How does a binder cover exposed aromatic rings when charged side chains lie all around them? The rings favor nonpolar company, while the charges need water or polar partners. This site on a DUF5659 domain-containing protein from Candidatus Roizmanbacteria poses that problem to a nanobody. All structures and binding changes here are computed rather than measured, with each outcome reflecting how a structure predictor scores the variant's interface.

Target sequence: MENTYRTKDLASAAMLIVKGHPMLQMEREAEICFFIFSSEQECERLSDQFFFGEVLVNARDYYEAMNRLKNKIFSYISYGKSHENTHIKQ

Starting nanobody: EVQLVESGGGLVQPGGSLRLSCVGSGRTDDIRIMGWYRQAPGQEPEFLARIGRSGYTNYADSVKGRFTISRDLAKSTVYLQMDYLKPEDTAVYYCNALYTSFGDNAWGQGTQVTVSS

Predicted starting complex, target first:
């Protein structure tokens, strides 16, 4: 039984990726995209440290992770809009 | 929006103890970090302690070993246990909450702590 870490914070998600926690999936609730990771306790502690200003990452790696996440969000939203527009209502 | 209310301040003798409480209300599920700051008259505000959702804590060097931050997530409450109080700890103590994702802070109105004979 594995607990997942879920965050809507893009900056935290990019940091977790650079620190070696690959994103498992994205989920959309209403208009908010969530980023899902494994290792809930470790990811939450690392996220606390990040908000405390205690996490060091390679600047280029962080920039690239941010851009990849932004592109995934854009694709996810665009796909959802296309499918919503094709639904037929009774 | 989050509202924060501090309590537990007062007058105490040097070497004494106080426990401050800060209760959050409103949209408390967005709170990422809670913490304590203080400000004495004519001085800049001073960070004291903060605690994250995992229970990870960080303290200013000036209060390490004397102050302990803790929280009750279910009650959206943070505490500051202050031991071995000194006259230089006299200040208004403020609770702070930092939201996730949006960068906004909420501040309490403050509670006076006075350490004097």
């Amino acid at each position: 039984m594995e607990n997942t870490y879920r965050t809507k914070d893009l900056a935290s998600a990019a940091m977790l990726i650079v620190k070696g926690h690959p994103m498992l999936q994205m989920e959309r609730e209403a208009e908010i995209c969530f980023f899902i990771f494994s290792s809930e306790q470790e990811c939450e502690r690392l996220s606390d440290q990040f908000f405390f200003g205690e996490v060091l990452v390679n600047a280029r790696d962080y920039y690239e992770a941010m851009n990849r996440l932004k592109n995934k969000i854009f694709s996810y939203i665009s796909y959802g809009k296309s499918h919503e527009n094709t639904h037929i209502k009774q | 929006e989050v509202q924060l209310v501090e309590s537990g301040g007062g007058l105490v003798q040097p070497g004494g103890s106080l426990r401050l409480s800060c209760v959050g209300s409103g949209r408390t599920d967005d709170i990422r970090i809670m913490g304590w700051y203080r400000q004495a008259p004519g001085q800049e505000p001073e960070f004291l302690a903060r605690i994250g959702r995992s229970g990870y804590t960080n303290y200013a060097d000036s209060v390490k070993g004397r102050f302990t931050i803790s929280r009750d997530l279910a009650k959206s409450t943070v505490y500051l246990q202050m031991d071995y109080l000194k006259p230089e700890d006299t200040a208004v103590y403020y609770c702070n909450a930092l939201y996730t994702s949006f960068g906004d802070n909420a501040w309490g109105q403050g509670t006076q702590v006075t350490v004097s004979s």

Numbering is sequential along each chain, not by an antibody scheme. Initially, binder I33, R50, Y56 and N58 gather around target F52, and binder R32 and I33 lie against target F51. Binder D30, R32 and R53 form salt bridges nearby. Each step makes swaps in the working design, the best nanobody so far.

With I51F and F102Y, the nanobody is predicted to bind more weakly. Binder position 51 only grazes target F52 with either side chain, and the new tyrosine in CDR3 just reaches target D9, L10 and A11. Meanwhile, binder R32 loses a hydrogen bond to target Y5 and binder R53 its salt bridge to target E44, which may outweigh such light contact.

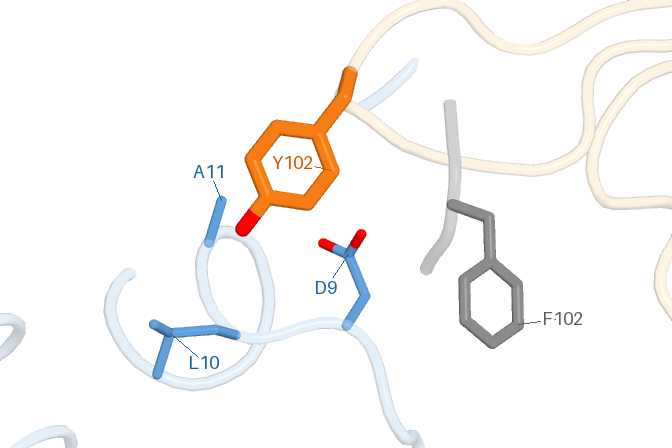
F102Y near target D9, L10 and A11, with the old binder laid onto the new pose, the old side chain gray, the new one orange and target residues blue. Dashes in these pictures mark polar contacts in a single prediction; a bond that most other predictions lack is treated as absent in the text.

G52L and T57I send computed binding sharply down. Both CDR2 positions had skimmed target F52, but the nanobody now docks differently, with the leucine near target S38 and S39. Glycine may allow a close approach that leucine obstructs, although either swap could be responsible.

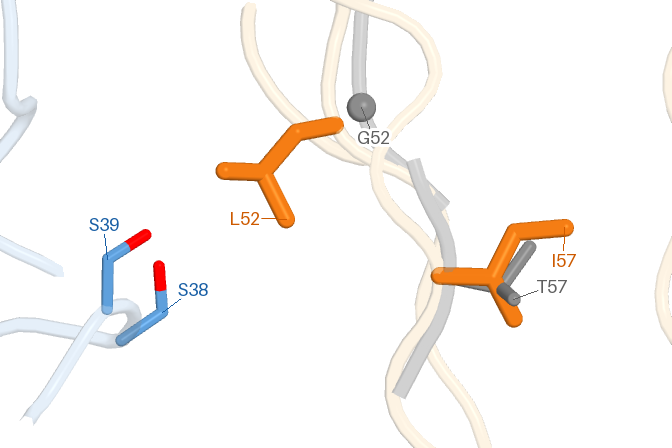
G52L and T57I with target S38 and S39, the old binder laid onto the new pose.

Pairing I33L with R50S gives a variant far inferior by the score. Binder I33 had rested against target F51 and F52, while binder R50 lay against the latter and hydrogen-bonded to its backbone. Serine is probably too short for that role, but the variant cannot be placed reliably, so its contacts are unknown.

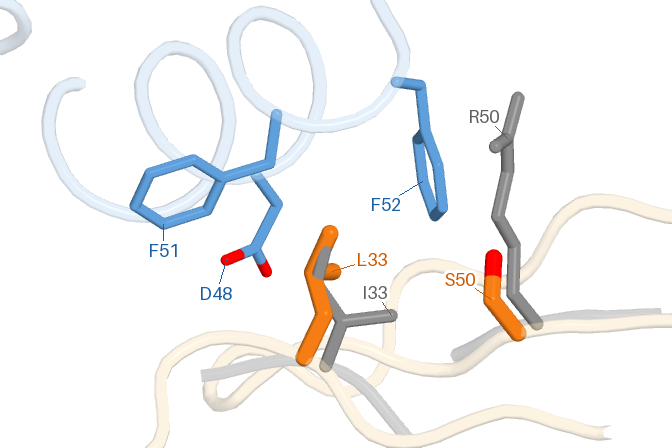
I33L and R50S with target D48, F51 and F52.

The step combining R32A and N58H is predicted to diminish binding. Alanine keeps the arginine's contact with target F51 but gives up those with Y5 and S47 and the salt bridges to E44 and D48. Histidine meets target F52 as asparagine did. The visible losses are thus at binder position 32, though neither swap is tested alone.

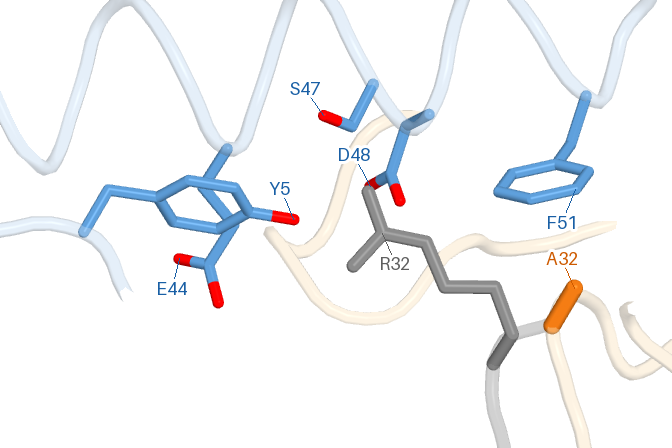
R32A with target Y5, E44, S47, D48 and F51.

With R32L and I33V, the nanobody is predicted to bind more tightly, and this becomes the working design. Leucine lies against target F51, while valine keeps only F52 of the two target rings. The arginine's polar contacts vanish again, as does the salt bridge from binder R53 to target E44, so those bridges appear dispensable. Leucine may cover an aromatic ring better than alanine can, but the valine could also contribute.

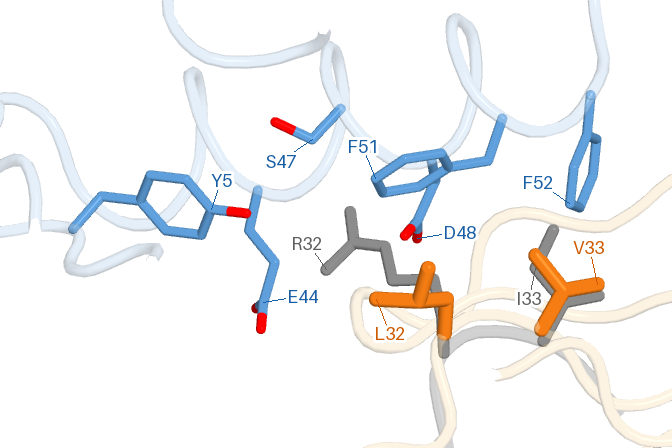
R32L and I33V with target Y5, E44, S47, D48, F51 and F52.

R53S and Y56F are expected to make a much weaker binder. Serine preserves the backbone hydrogen bond to target D48. Phenylalanine, however, lacks the hydroxyl that bonded to target E54, and its ring leaves target Q49 and F52 for E44. Binder S54 also loses a hydrogen bond to target D48. The hydroxyl may help hold CDR2 in position, and new contacts elsewhere do not compensate.

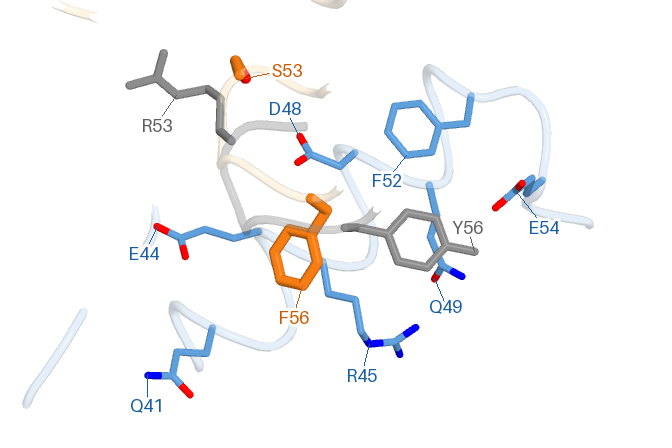
Y56F and R53S with target E44, R45, D48, Q49, F52 and E54.

After S54L and T57V, computed binding falls steeply. Binder S54 had nestled against target E44 and R45 and hydrogen-bonded to D48. Now the nanobody sits differently, and neither new residue holds a steady contact. A bulky nonpolar leucine plausibly suits that charged spot poorly.

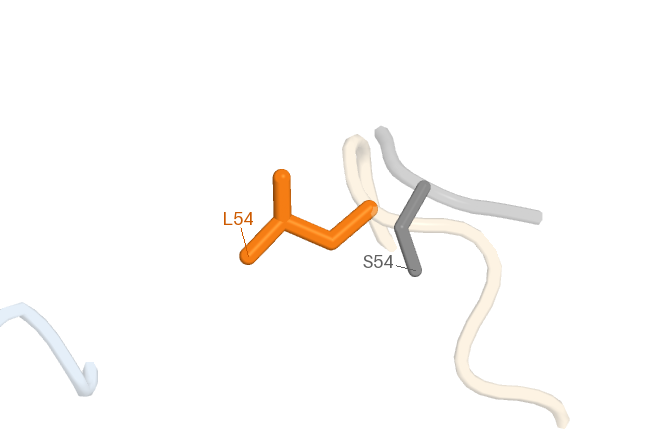
S54L, with the old binder laid onto the new pose and no target residue near enough to draw.

The variant carrying L32F and Y56H is predicted to bind much more weakly. Phenylalanine retains target F51 and adds D9. Histidine stays against target D48 and F52 but loses R45, Q49 and the hydrogen bond to E54. As with Y56F, the losses suggest that tyrosine's reach and hydroxyl both matter.

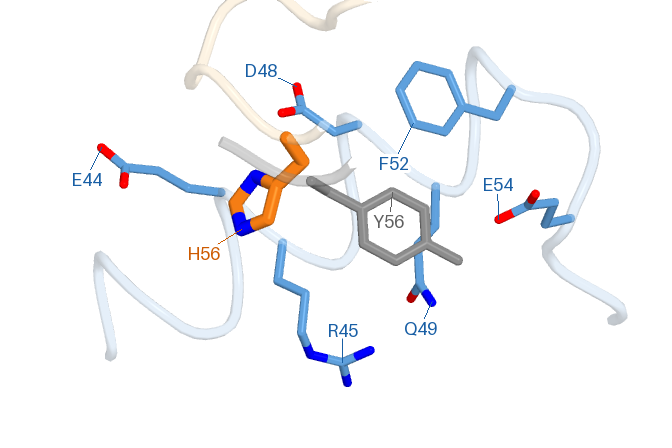
Y56H with target E44, R45, D48, Q49, F52 and E54.

In CDR3, L98R and S101D prove inferior by the score. Arginine gains a hydrogen bond to the backbone of target F51, but binder R50 loses its own to target F52. Serine had hydrogen-bonded to target D9, whereas aspartate puts a negative charge beside that acid, a likely source of repulsion.

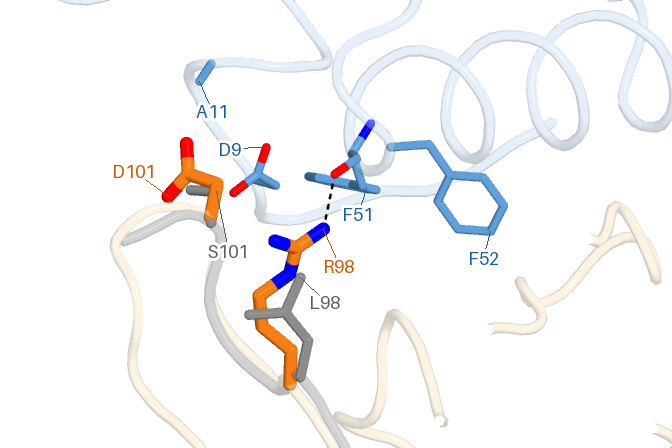
S101D and L98R with target D9, A11, F51 and F52.

Together, G52F and N58Y are predicted to diminish binding greatly. Binder N58 had touched target F52 and hydrogen-bonded to E54. The nanobody now adopts another orientation, with the phenylalanine against target S38 and the tyrosine brushing target E2 and N3. Again, replacing the glycine coincides with displacement, suggesting there is little room there.

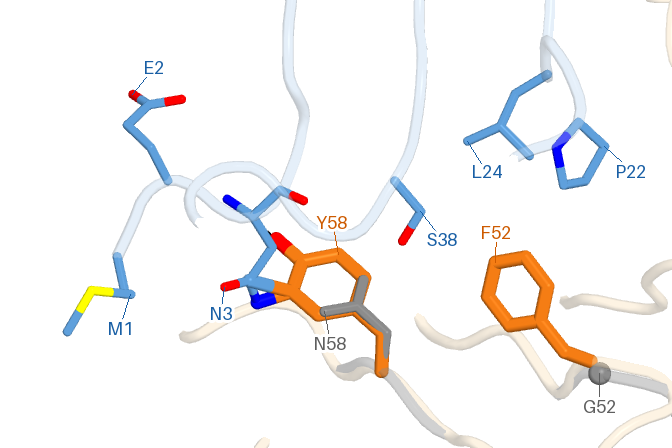
N58Y and G52F with target E2, N3 and S38, the old binder laid onto the new pose.

R53K with S54Q leaves computed binding about level, and the working design stays as it is. Both positions keep their backbone hydrogen bonds to target D48, which need no particular side chain. Binder G55 adds another and binder V33 reaches target F51, perhaps offsetting the contacts that binder Y56 loses with target Q49, F52 and E54.

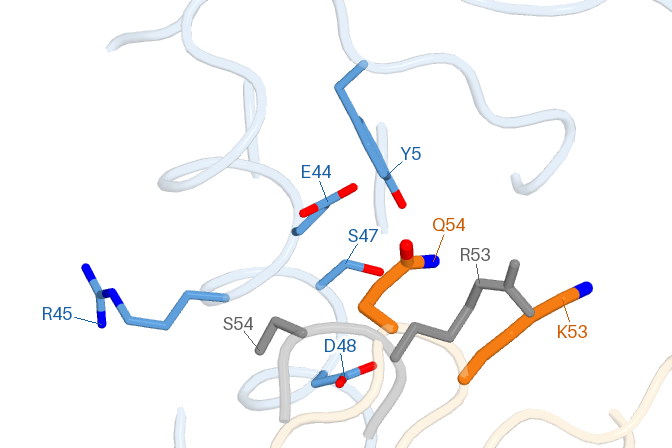
S54Q and R53K with target Y5, E44, R45, S47 and D48.

Together, S101G and G103Y are predicted to boost binding greatly, and both join the working design. Binder position 103 had no steady contact; as tyrosine it lies against target D9, F50 and F51 and hydrogen-bonds to D9. Position 101 gives up its own bond to that acid, but binder T100 gains one, and binder V33 picks up target F51. Tyrosine seems suited to this patch, offering a ring to the rings and a hydroxyl to the acid. The new glycine may help the loop accommodate it.

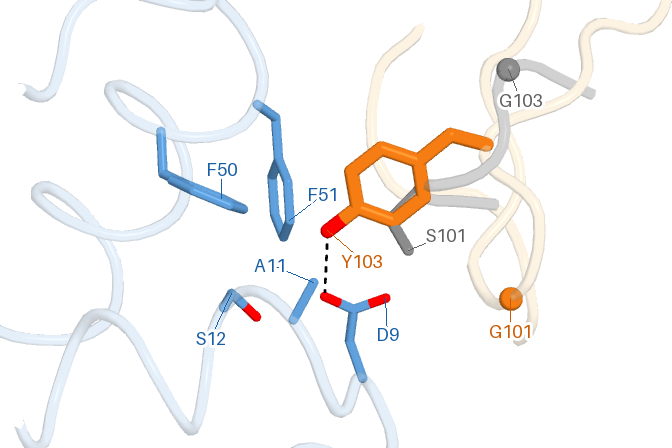
G103Y and S101G with target D9, A11, S12, F50 and F51.

A nanobody with G52K and N58R is expected to be a far weaker binder. Both original residues lay by target F52, and the variant has no dependable placement from which to read new contacts. Crowding at binder position 52 would fit the earlier leucine and phenylalanine results.

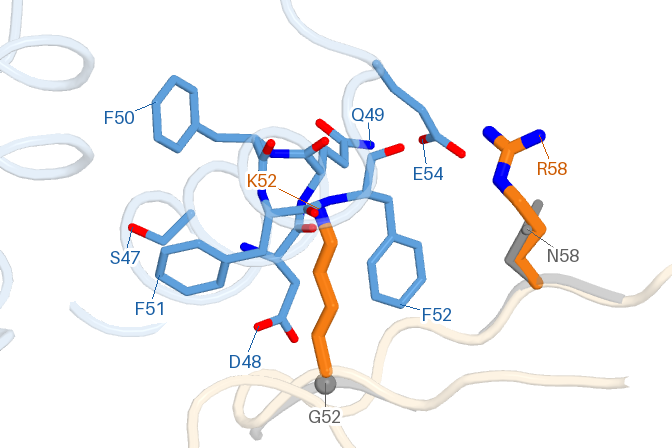
N58R and G52K with target D48, F51, F52 and E54, the variant laid onto the earlier design's pose.

With R50Y and R53K, computed binding goes far down. The arginines had supplied contact with target F52 and a backbone bond to target D48, respectively, and the new docking is too uncertain to interpret. Since R53K was tolerated alongside S54Q, suspicion falls mainly on R50Y.

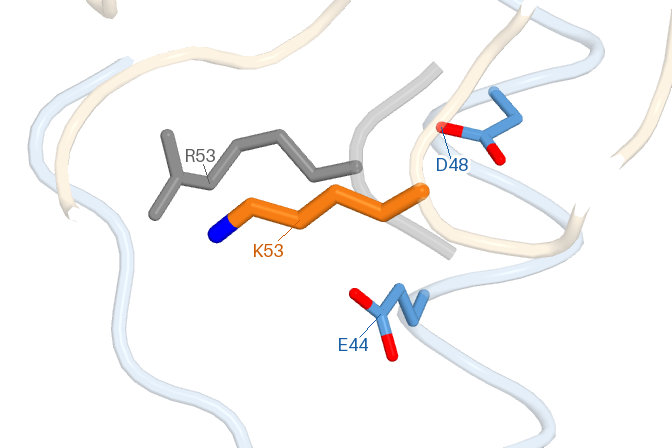
R53K with target E44 and D48.

I51V plus L98Y is predicted to bind more weakly. Valine, like isoleucine, only grazes target F52. Tyrosine engages target F51 more fully than leucine did, but binder V33 loses that ring and binder Y103 loses target F50. One new contact can apparently come at its neighbors' expense.

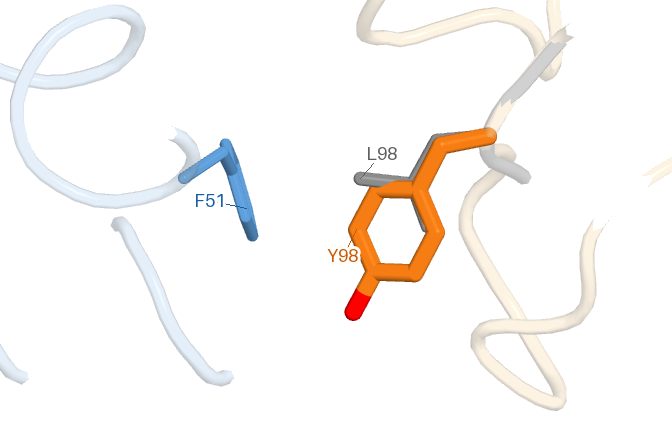
L98Y with target F51.

The swaps N58D and T100V yield a design far inferior by the score. Aspartate still meets target F52 but brings a like charge close to target E54. Valine, lacking threonine's hydroxyl, trades the hydrogen bond to target D9 for contact with K8. Both changes plausibly suit the acidic rim poorly, and binder V33 and Y103 again lose target F51 and F50, respectively.

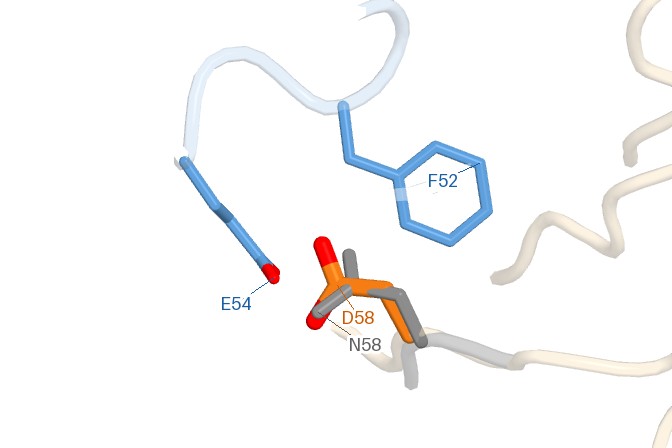
N58D with target F52 and E54.

Combining Y56F and Y103Q is predicted to diminish binding sharply. Phenylalanine keeps target D48, Q49 and F52 but loses R45 and E54. Glutamine makes no lasting contact, and binder T100 loses its bond to target D9. Binder L98 and F102 move onto the vacated aromatic patch, but nonpolar cover alone seems insufficient.

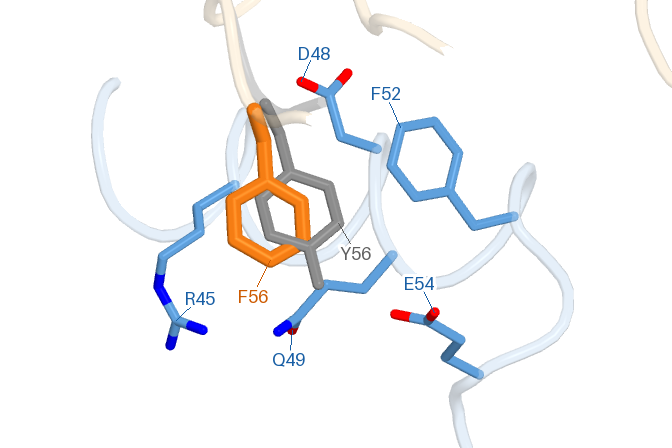
Y56F with target R45, D48, Q49, F52 and E54.

D29S and N58K make little difference to computed binding and are not carried forward. Binder position 29 stays at the fringe of target K8. Lysine keeps contact with target F52 and adds a salt bridge to E54. Exposed salt bridges often yield little because water already satisfies both charges, which may apply here.

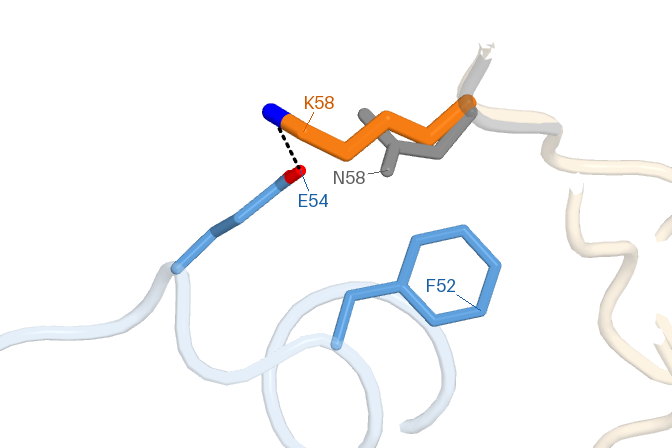
N58K with target F52 and E54.

With R53K and Y103V, the nanobody is expected to bind much more weakly. Lysine keeps the backbone bond to target D48 and adds contact with E44. Valine holds none of the tyrosine's contacts, and binder T100 again loses its bond to target D9. Given the earlier tolerance of R53K, the missing tyrosine is the likelier cause.

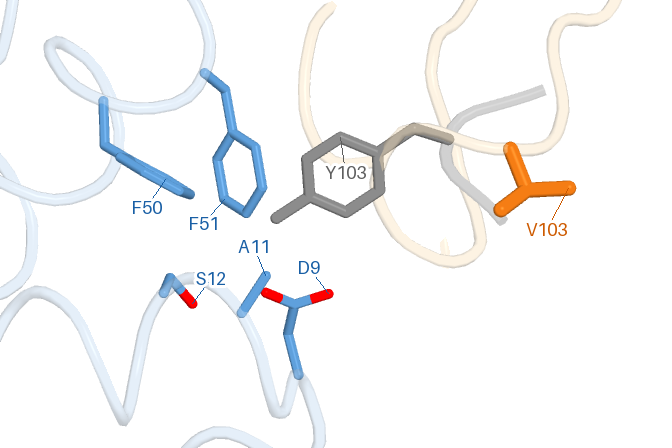
Y103V with target D9, A11, S12, F50 and F51.

The best design overall carries R32L, I33V, S101G and G103Y. It is predicted to bind far more tightly than the start, and its interface is modelled with confidence.

Final sequence: EVQLVESGGGLVQPGGSLRLSCVGSGRTDDILVMGWYRQAPGQEPEFLARIGRSGYTNYADSVKGRFTISRDLAKSTVYLQMDYLKPEDTAVYYCNALYTGFYDNAWGQGTQVTVSS

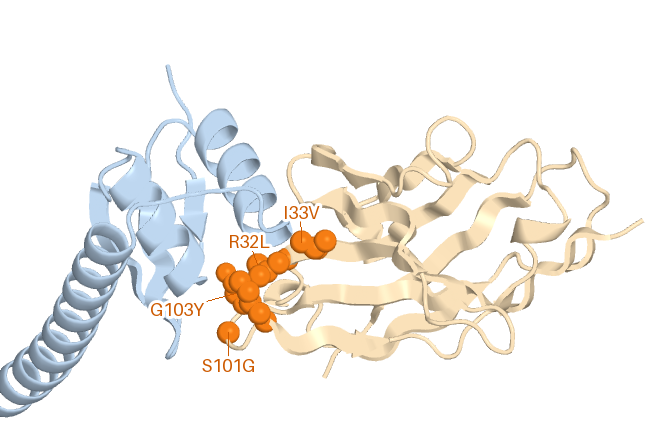
The whole final complex, with the target pale blue, the binder pale orange and side chains that differ from the start as orange spheres.

The predictions favor a binder that covers target F50, F51 and F52 while hydrogen-bonding to the surrounding acids D9, D48 and E54. Tyrosines at binder positions 56 and 103 do both jobs, the latter introduced together with glycine at 101. Modest aliphatic side chains at binder positions 32 and 33 cover the rings, helped by binder R50 and N58. The small hydroxyl residues S54 and T100 of the binder serve target D48 and D9, and binder D30 pairs with target K8.

Because the swaps came in pairs, single-residue preferences remain inferences. Still, the predictions argue against replacing binder G52, R50 or either of those tyrosines, against nonpolar residues at 54 and 100, and against acids at 58 and 101, where they face the target's own. They favor ring contact backed by neutral hydrogen bonds over additional salt bridges.